# A nanobody on a STAS domain: substitutions at a mixed surface

How does a small protein hold on to a surface that is greasy in one place and charged in the next? That was the problem here. The target was a STAS domain-containing protein from the Rhizobium/Agrobacterium group, and the sequence shown may be only one domain of it. The site offered nonpolar side chains, acidic and basic groups close by, and stretches of exposed backbone with hydrogen-bonding needs of their own. A binder had to satisfy all three. The binder was a nanobody, a single antibody domain that makes most of its contacts through three loops, CDR1 to CDR3. Structures and binding effects alike were computed here, not observed in an experiment.

Target sequence: MVPEILTLPSSLSIRGITAAHESLLDALKTNKAVTIDIPADAHADLSFIQLIEASRVYARTEGKYVTLMKPASQSVLDTLRRGGFLNDMDEASRLFWLHGKEIQ

Starting nanobody: EVQLVESGGGLVQAGGSLRLSCAASGSIIGFYLMGWYRQAPGKQRVVVASISGYDILNYSNSVKGRFTISRDNAKNTVYLQMNSLKPEDTAVYYCWLRDFSERLYWGQGTQVTVSS

The predicted pose of the binder on its target:
């Protein structure tokens, strides 16, 4: 199986999230597997984290697959930390977001 | 069902080298992430190295520059080349695989013992 690659825009805060949401929804509706490519310079906030987490739930419910191409950039990692996600992150989520990278 | 079979462990003197192999077989839903954990006696299991389906590599700080992870897609096999081994590297090394379904599979482990 070869996943569809979805490259997201660099603006992933609340003001720019609508385009990312529409693209991700469309990709998951039309493909069995989607790999999300988050640009290294992307500006993300908590709304973006919540969008990705919702997509994982949606994919699980629909028998579809969503992954990240790269481990979280420093910007995304900082957002995960500020939102409290790193404190109770299970191993599946750690591998999803961080690909096994150590958190410092 | 997915099976992971490790090989290449053993006893080696400090400064020596070993190469671990992990062959994956069974009903794998795509190659998302593969890697190695290790567990030293009395310690928690810790990440050593990983390689993604897009060849993005990650290493723990304790092994950077000494260990190299690689894979052979034709054989569904990942390798860990371990050079300049130290007694602190003594552990059971576990291969693991994460497929696209977020399922995590583990091998049974292979012992690596580095004598001083």
């Amino acid at each position: 199986m070869v996943p569809e690659i979805l490259t997201l825009p660099s603006s992933l805060s609340i003001r720019g999230i609508t385009a990312a949401h529409e693209s991700l929804l469309d990709a998951l509706k039309t493909n069995k597997a989607v790999t999300i490519d988050i640009p290294a310079d992307a500006h993300a906030d908590l709304s973006f984290i919540q969008l990705i987490e919702a997509s994982r739930v949606y994919a699980r419910t629909e028998g579809k697959y969503v992954t990240l191409m790269k481990p979280a950039s420093q910007s995304v990692l900082d957002t995960l930390r500020r939102g409290g996600f790193l404190n109770d992150m299970d191993e599946a989520s750690r591998l999803f977001w961080l690909h096994g990278k150590e958190i410092q | 069902e997915v099976q992971l079979v490790e090989s290449g462990g053993g006893l080696v003197q400090a400064g020596g080298s070993l190469r671990l192999s992990c062959a994956a077989s069974g009903s794998i839903i795509g190659f998302y992430l593969m890697g190695w954990y290790r567990q030293a006696p009395g310690k928690q299991r810790v990440v050593v190295a990983s390689i993604s389906g897009y060849d993005i590599l990650n290493y723990s700080n304790s092994v950077k520059g000494r260990f190299t992870i690689s894979r052979d897609n034709a054989k569904n096999t990942v390798y860990l080349q371990m050079n300049s081994l130290k007694p602190e590297d003594t552990a059971v090394y576990y291969c693991w695989l994460r497929d696209f379904s977020e399922r995590l599979y583990w091998g049974q482990g292979t012992q690596v013992t580095v004598s001083s």

Residues are numbered sequentially along each chain, not by an antibody scheme. In the starting model, CDR1 placed Y32 and L33 near the target's L95, F96 and H99. CDR2 reached the target's T35 and M69 through Y54, and its G100 and K101 through N58. CDR3 set F100 against the target's M1, P3, Y65 and T67, while the binder's E102 formed a salt bridge with the target's R56. Each candidate below carried one substitution and was compared with the incumbent, the best design up to that point.

## Y54→D

We began in CDR2. Y54 packed on the target's T35 and M69 and hydrogen-bonded to T35. The candidate replaced it with aspartate, which is smaller and negatively charged.

This was predicted to be severely damaging, and the starting design remained the incumbent. The model found no dependable placement for the candidate, so there were no new contacts to read. A likely reason is that aspartate has no aromatic ring with which to cover M69.

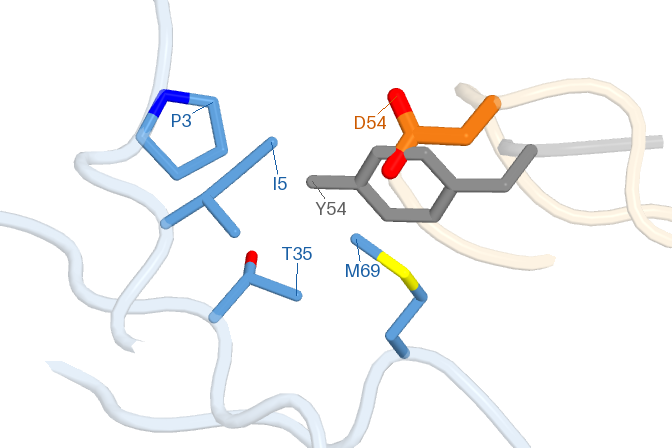
Close-up of Y54→D with the target's P3, I5, T35 and M69; the old side chain is gray, the new one orange and the target's residues blue. In every panel, a dashed line is a polar contact in that particular model; only those that persist from model to model count as bonds in the text.

## S50→G

Also in CDR2, S50 used its side chain to hydrogen-bond to the backbone of the target's H99. Glycine removed that side chain altogether.

The substitution was predicted to be neutral, and the incumbent stayed. G50 kept only a marginal contact with H99. Elsewhere, the binder's N58 now bonded to the H99 backbone, while S60 and N61 reached the target's E102. These new contacts may have made up for the lost one.

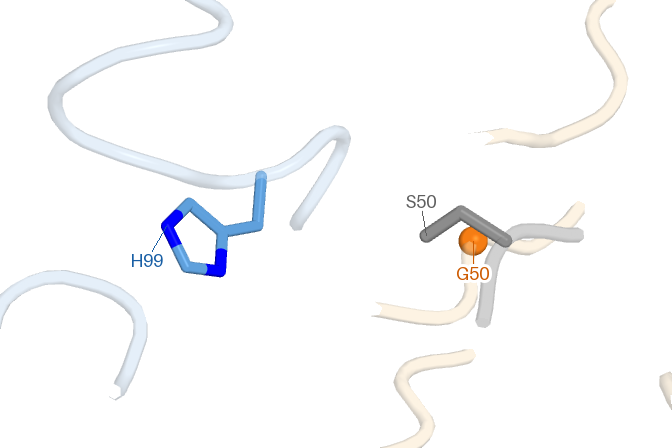
Close-up of S50→G with the target's H99.

## Y32→N

In CDR1, Y32 packed on the target's T67 and H99, hydrogen-bonded to H99, and bonded to the backbone of L68 and F96. Asparagine kept a polar group but gave up the ring.

The modelled interface deteriorated, and the incumbent was retained. N32 still packed on T67, but its other contacts were gone, and neighboring I29 lost its packing on the target's Y65. Asparagine was probably too small to do the work of tyrosine here.

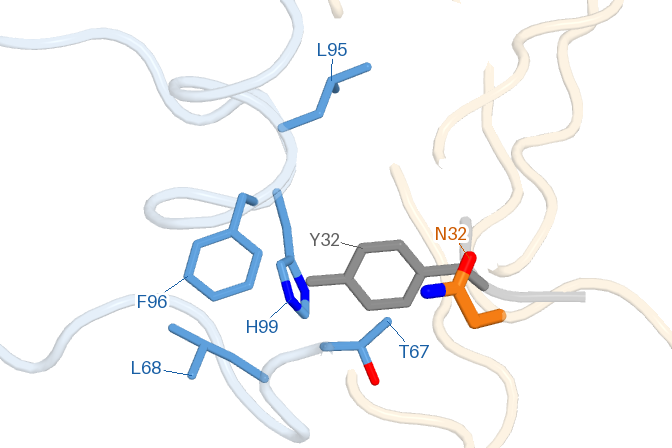
Close-up of Y32→N with the target's T67, L68, L95, F96 and H99.

## Y54→G

Back to Y54 in CDR2, with its packing on T35 and M69 and its hydrogen bond to T35. This candidate put glycine there, with no side chain beyond a hydrogen.

It was predicted to be deeply harmful, and the incumbent did not change. Again the model offered no trustworthy arrangement of the two proteins. Glycine can supply neither the packing nor the side-chain hydrogen bond, which is the simplest inference.

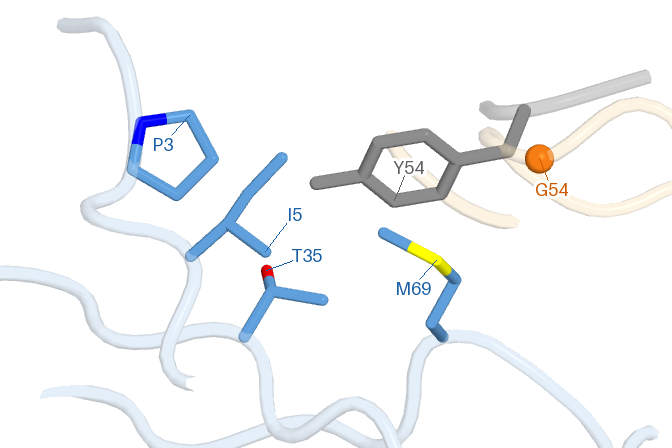
Close-up of Y54→G with the target's P3, I5, T35 and M69.

## I29→F

I29, in CDR1, packed on the target's Y65. Phenylalanine kept the position nonpolar but made it larger and aromatic.

The prediction was essentially no change, so the incumbent stood. F29 held no lasting contact with the target. Y32 lost its packing on T67 and its hydrogen bonds to H99 and to the L68 backbone, while the binder's F31 gained packing on the target's V2 and P3, and S60 on its E102. The contacts do not explain why the balance came out even.

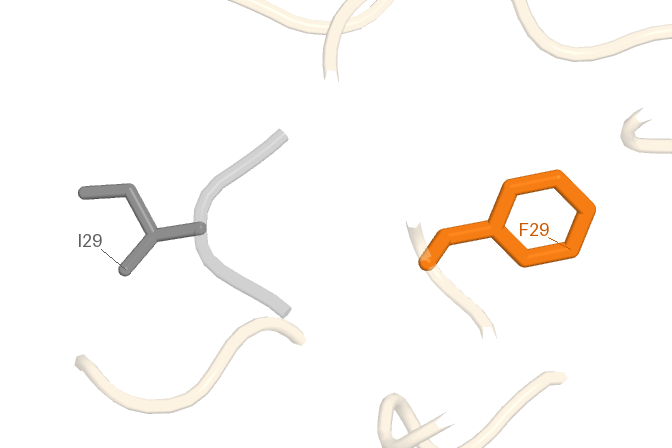
Close-up of I29→F, with the old binder laid onto the new pose; no target residue is close enough to be drawn.

## N58→V

At the end of CDR2, N58 hydrogen-bonded to the backbone of the target's G100 and packed on K101. Valine could keep the packing but not the side-chain hydrogen bond.

The substitution was predicted to be beneficial, and this candidate became the incumbent. V58 still packed on K101. The binder's N61 now hydrogen-bonded to the target's E102 through both backbone and side chain, although L104 lost its packing on E91. Perhaps a nonpolar side chain simply suited this spot better than a polar one.

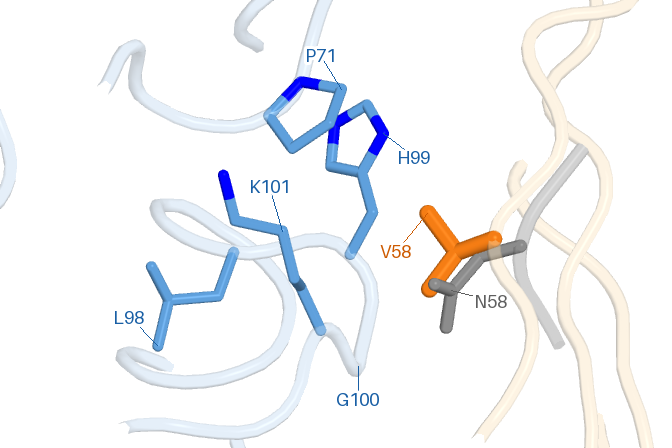
Close-up of N58→V with the target's P71, L98, H99, G100 and K101.

## Y54→V

With V58 in place, Y54 packed on the target's I5, T35 and M69 and kept its hydrogen bond to T35. Valine offered a small, nonpolar alternative.

It was predicted to be harmful, and the V58 design remained the incumbent. V54 kept only a faint contact with M69. Valine is smaller than tyrosine and has no hydroxyl, so both the packing and the hydrogen bond probably suffered.

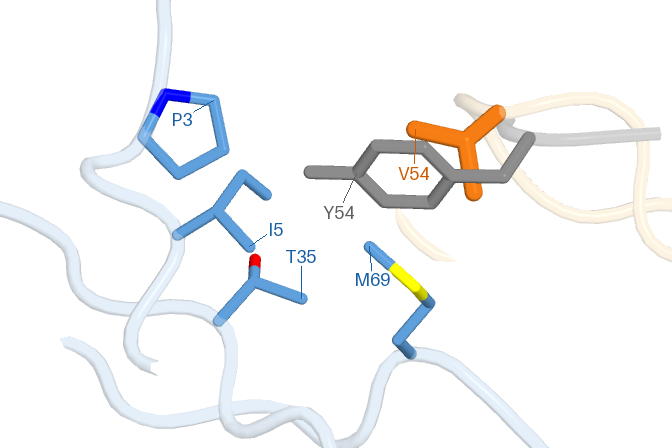
Close-up of Y54→V with the target's P3, I5, T35 and M69.

## F100→L

In CDR3, F100 packed on the target's P3, Y65 and T67. Leucine is also nonpolar, but smaller and not aromatic.

Here the modelled interface improved, and the design with V58 and L100 became the incumbent. L100 packed on M1 as well as P3, Y65 and T67, while the binder's I56 lost its packing on K70. A compact aliphatic side chain may have fitted this largely nonpolar patch better than a ring.

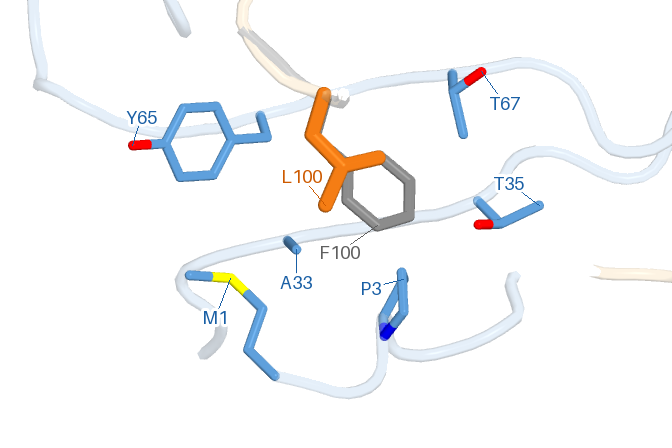
Close-up of F100→L with the target's M1, P3, A33, T35, Y65 and T67.

## Y54→V, in the newer design

The same substitution was then made in the updated incumbent, where Y54 packed on T35 and M69 and hydrogen-bonded to T35.

It was again predicted to be deleterious, and the incumbent was kept. V54 brushed against M69 and little else, and the binder's R98 lost its packing on F96. The earlier inference still fits: valine lacks both the size and the hydroxyl of tyrosine.

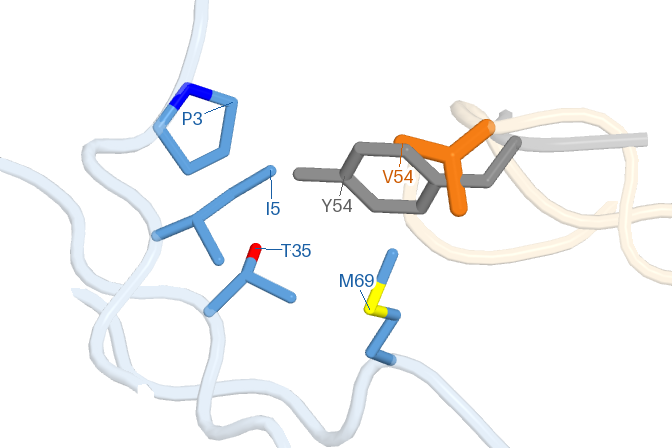
Close-up of Y54→V in the newer design, with the target's P3, I5, T35 and M69.

## I56→V

I56, in CDR2, made only marginal contact with the target's M69 and P71. Valine is one carbon shorter and equally nonpolar.

The substitution was predicted to be tolerated, with no real difference, and the incumbent stayed. V56 packed on K70, and V58 gained packing on P71. The two side chains are so alike that a small effect is unsurprising.

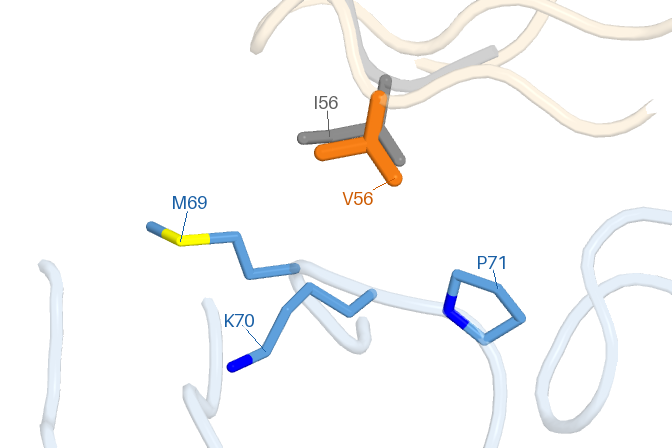
Close-up of I56→V with the target's M69, K70 and P71.

## R98→Y

R98, in CDR3, packed on the target's L95 and F96 but sat close to R56, which carries the same positive charge. Tyrosine replaced that charge with an uncharged aromatic ring.

This was predicted to be advantageous, and the design with V58, L100 and Y98 became the incumbent. Y98 packed on A92, L95 and F96 and hydrogen-bonded to the backbone of A92. Y32 also gained packing on L68 and F96 and a bond to the L68 backbone. Relief from the like charge, together with aromatic packing, is a reasonable explanation.

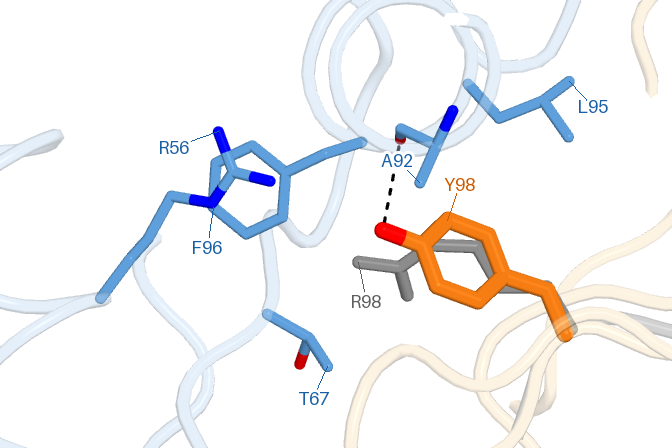
Close-up of R98→Y with the target's R56, T67, A92, L95 and F96.

## V58→H

V58 now packed on the target's P71, H99, G100 and K101. Histidine was larger, and it returned a polar side chain to the position.

The prediction was damaging, and the incumbent held. H58 packed only on K101, and N61 lost its side-chain hydrogen bond to the target's E102 and its packing there. As with the original asparagine, a polar group seems to have suited this spot less well than valine.

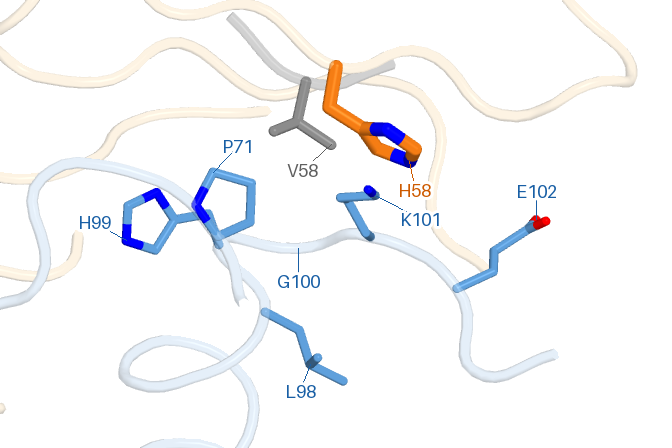
Close-up of V58→H with the target's P71, L98, H99, G100, K101 and E102.

## S52→L

S52, in CDR2, made only slight contact with the target's M69. Leucine was considerably bulkier and nonpolar.

The candidate was predicted to be profoundly harmful, and the incumbent was unchanged. No reliable model of the complex emerged, so the contacts cannot explain the result. The added bulk may not have been accommodated.

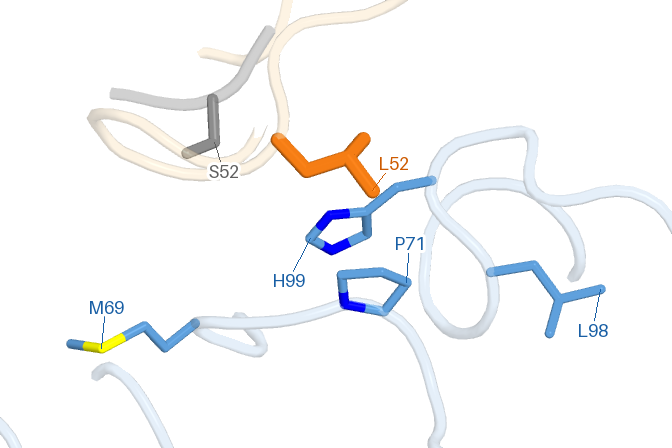
Close-up of S52→L, with the variant laid onto the earlier design's pose, and the target's M69, P71, L98 and H99.

## L100→I

In the incumbent, L100 of CDR3 packed on the target's Y65. Isoleucine has the same size and polarity but branches differently.

It was predicted to be neutral, and L100 was retained. I100 packed on M1, Y65 and T67, and the binder's I56 regained packing on K70. The close match in size and greasiness probably accounts for the small effect.

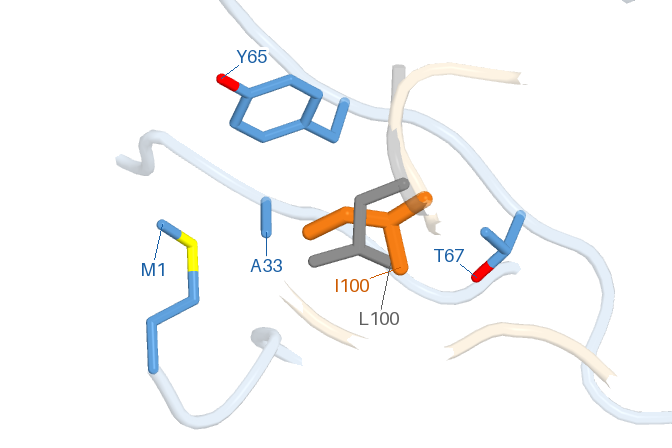
Close-up of L100→I with the target's M1, A33, Y65 and T67.

## Y98→D

Y98 packed on the target's A92, L95 and F96 and bonded to the A92 backbone. Aspartate brought a negative charge, opposite to that of nearby R56.

The substitution was predicted to be gravely damaging, and the incumbent stayed. The model could not settle how the two proteins met. An opposite charge was evidently not enough in the prediction, probably because aspartate cannot replace the ring's nonpolar packing.

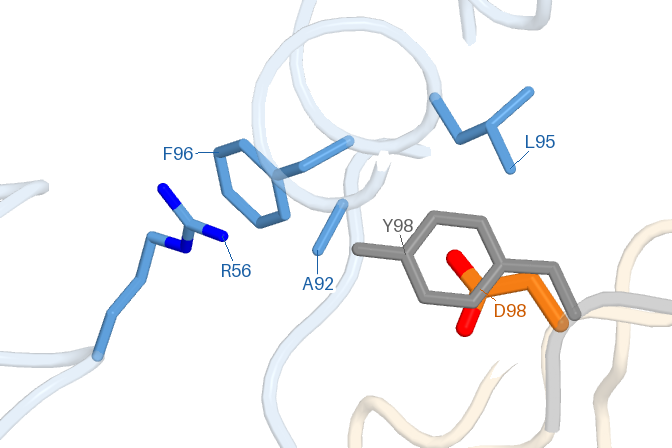
Close-up of Y98→D with the target's R56, A92, L95 and F96.

## L33→V

Finally, in CDR1, L33 packed on the target's L95 and H99. Valine was slightly smaller.

The modelled interface deteriorated, and the incumbent was kept. V33 still packed on H99 but lost L95. V58 lost its packing on H99 and G100, and N61 its packing on the target's E102. The shorter side chain probably could not fill the same space.

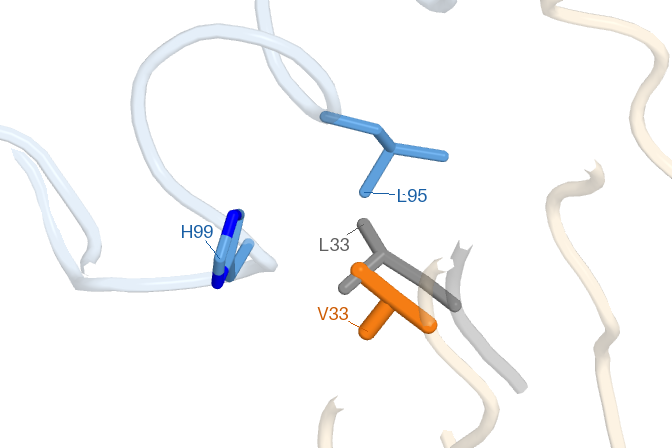
Close-up of L33→V with the target's L95 and H99.

## The overall best design

The best design carried N58→V, F100→L and R98→Y together. Its predicted binding was far better than that of the starting nanobody, and its modelled interface was a confident one.

Final nanobody: EVQLVESGGGLVQAGGSLRLSCAASGSIIGFYLMGWYRQAPGKQRVVVASISGYDILVYSNSVKGRFTISRDNAKNTVYLQMNSLKPEDTAVYYCWLYDLSERLYWGQGTQVTVSS

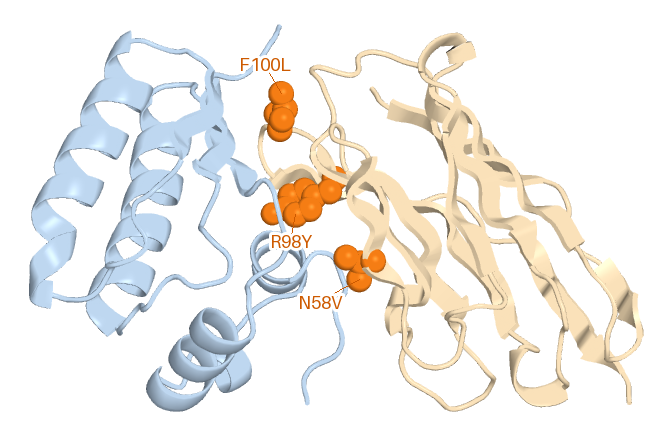
The whole final complex, with the target pale blue, the binder pale orange, and the side chains that differ from the start shown as orange spheres.

## What this target wants from a binder

The predictions favor a tyrosine at position 54, where aspartate, glycine and valine all fared worse. They also favor tyrosine at 32 and leucine at 33, though each faced only one alternative. At 98, facing the target's A92, L95 and F96, an aromatic side chain was preferred to either a positive or a negative charge.

At 58, valine was favored over asparagine and histidine, which points to a modest nonpolar side chain. At 100, the predictions favor a compact aliphatic one: leucine did better than phenylalanine, and isoleucine matched it. Positions 29, 50 and 56 tolerated the single change tried at each.

The predictions advise against bulk at 52, although only leucine was tested, and against losing the tyrosine at 54. The salt bridge from the binder's E102 to the target's R56, joined by R60 in the final model, looks worth keeping. So do the contacts of Y37, W96 and L104, but none of these was tested by substitution.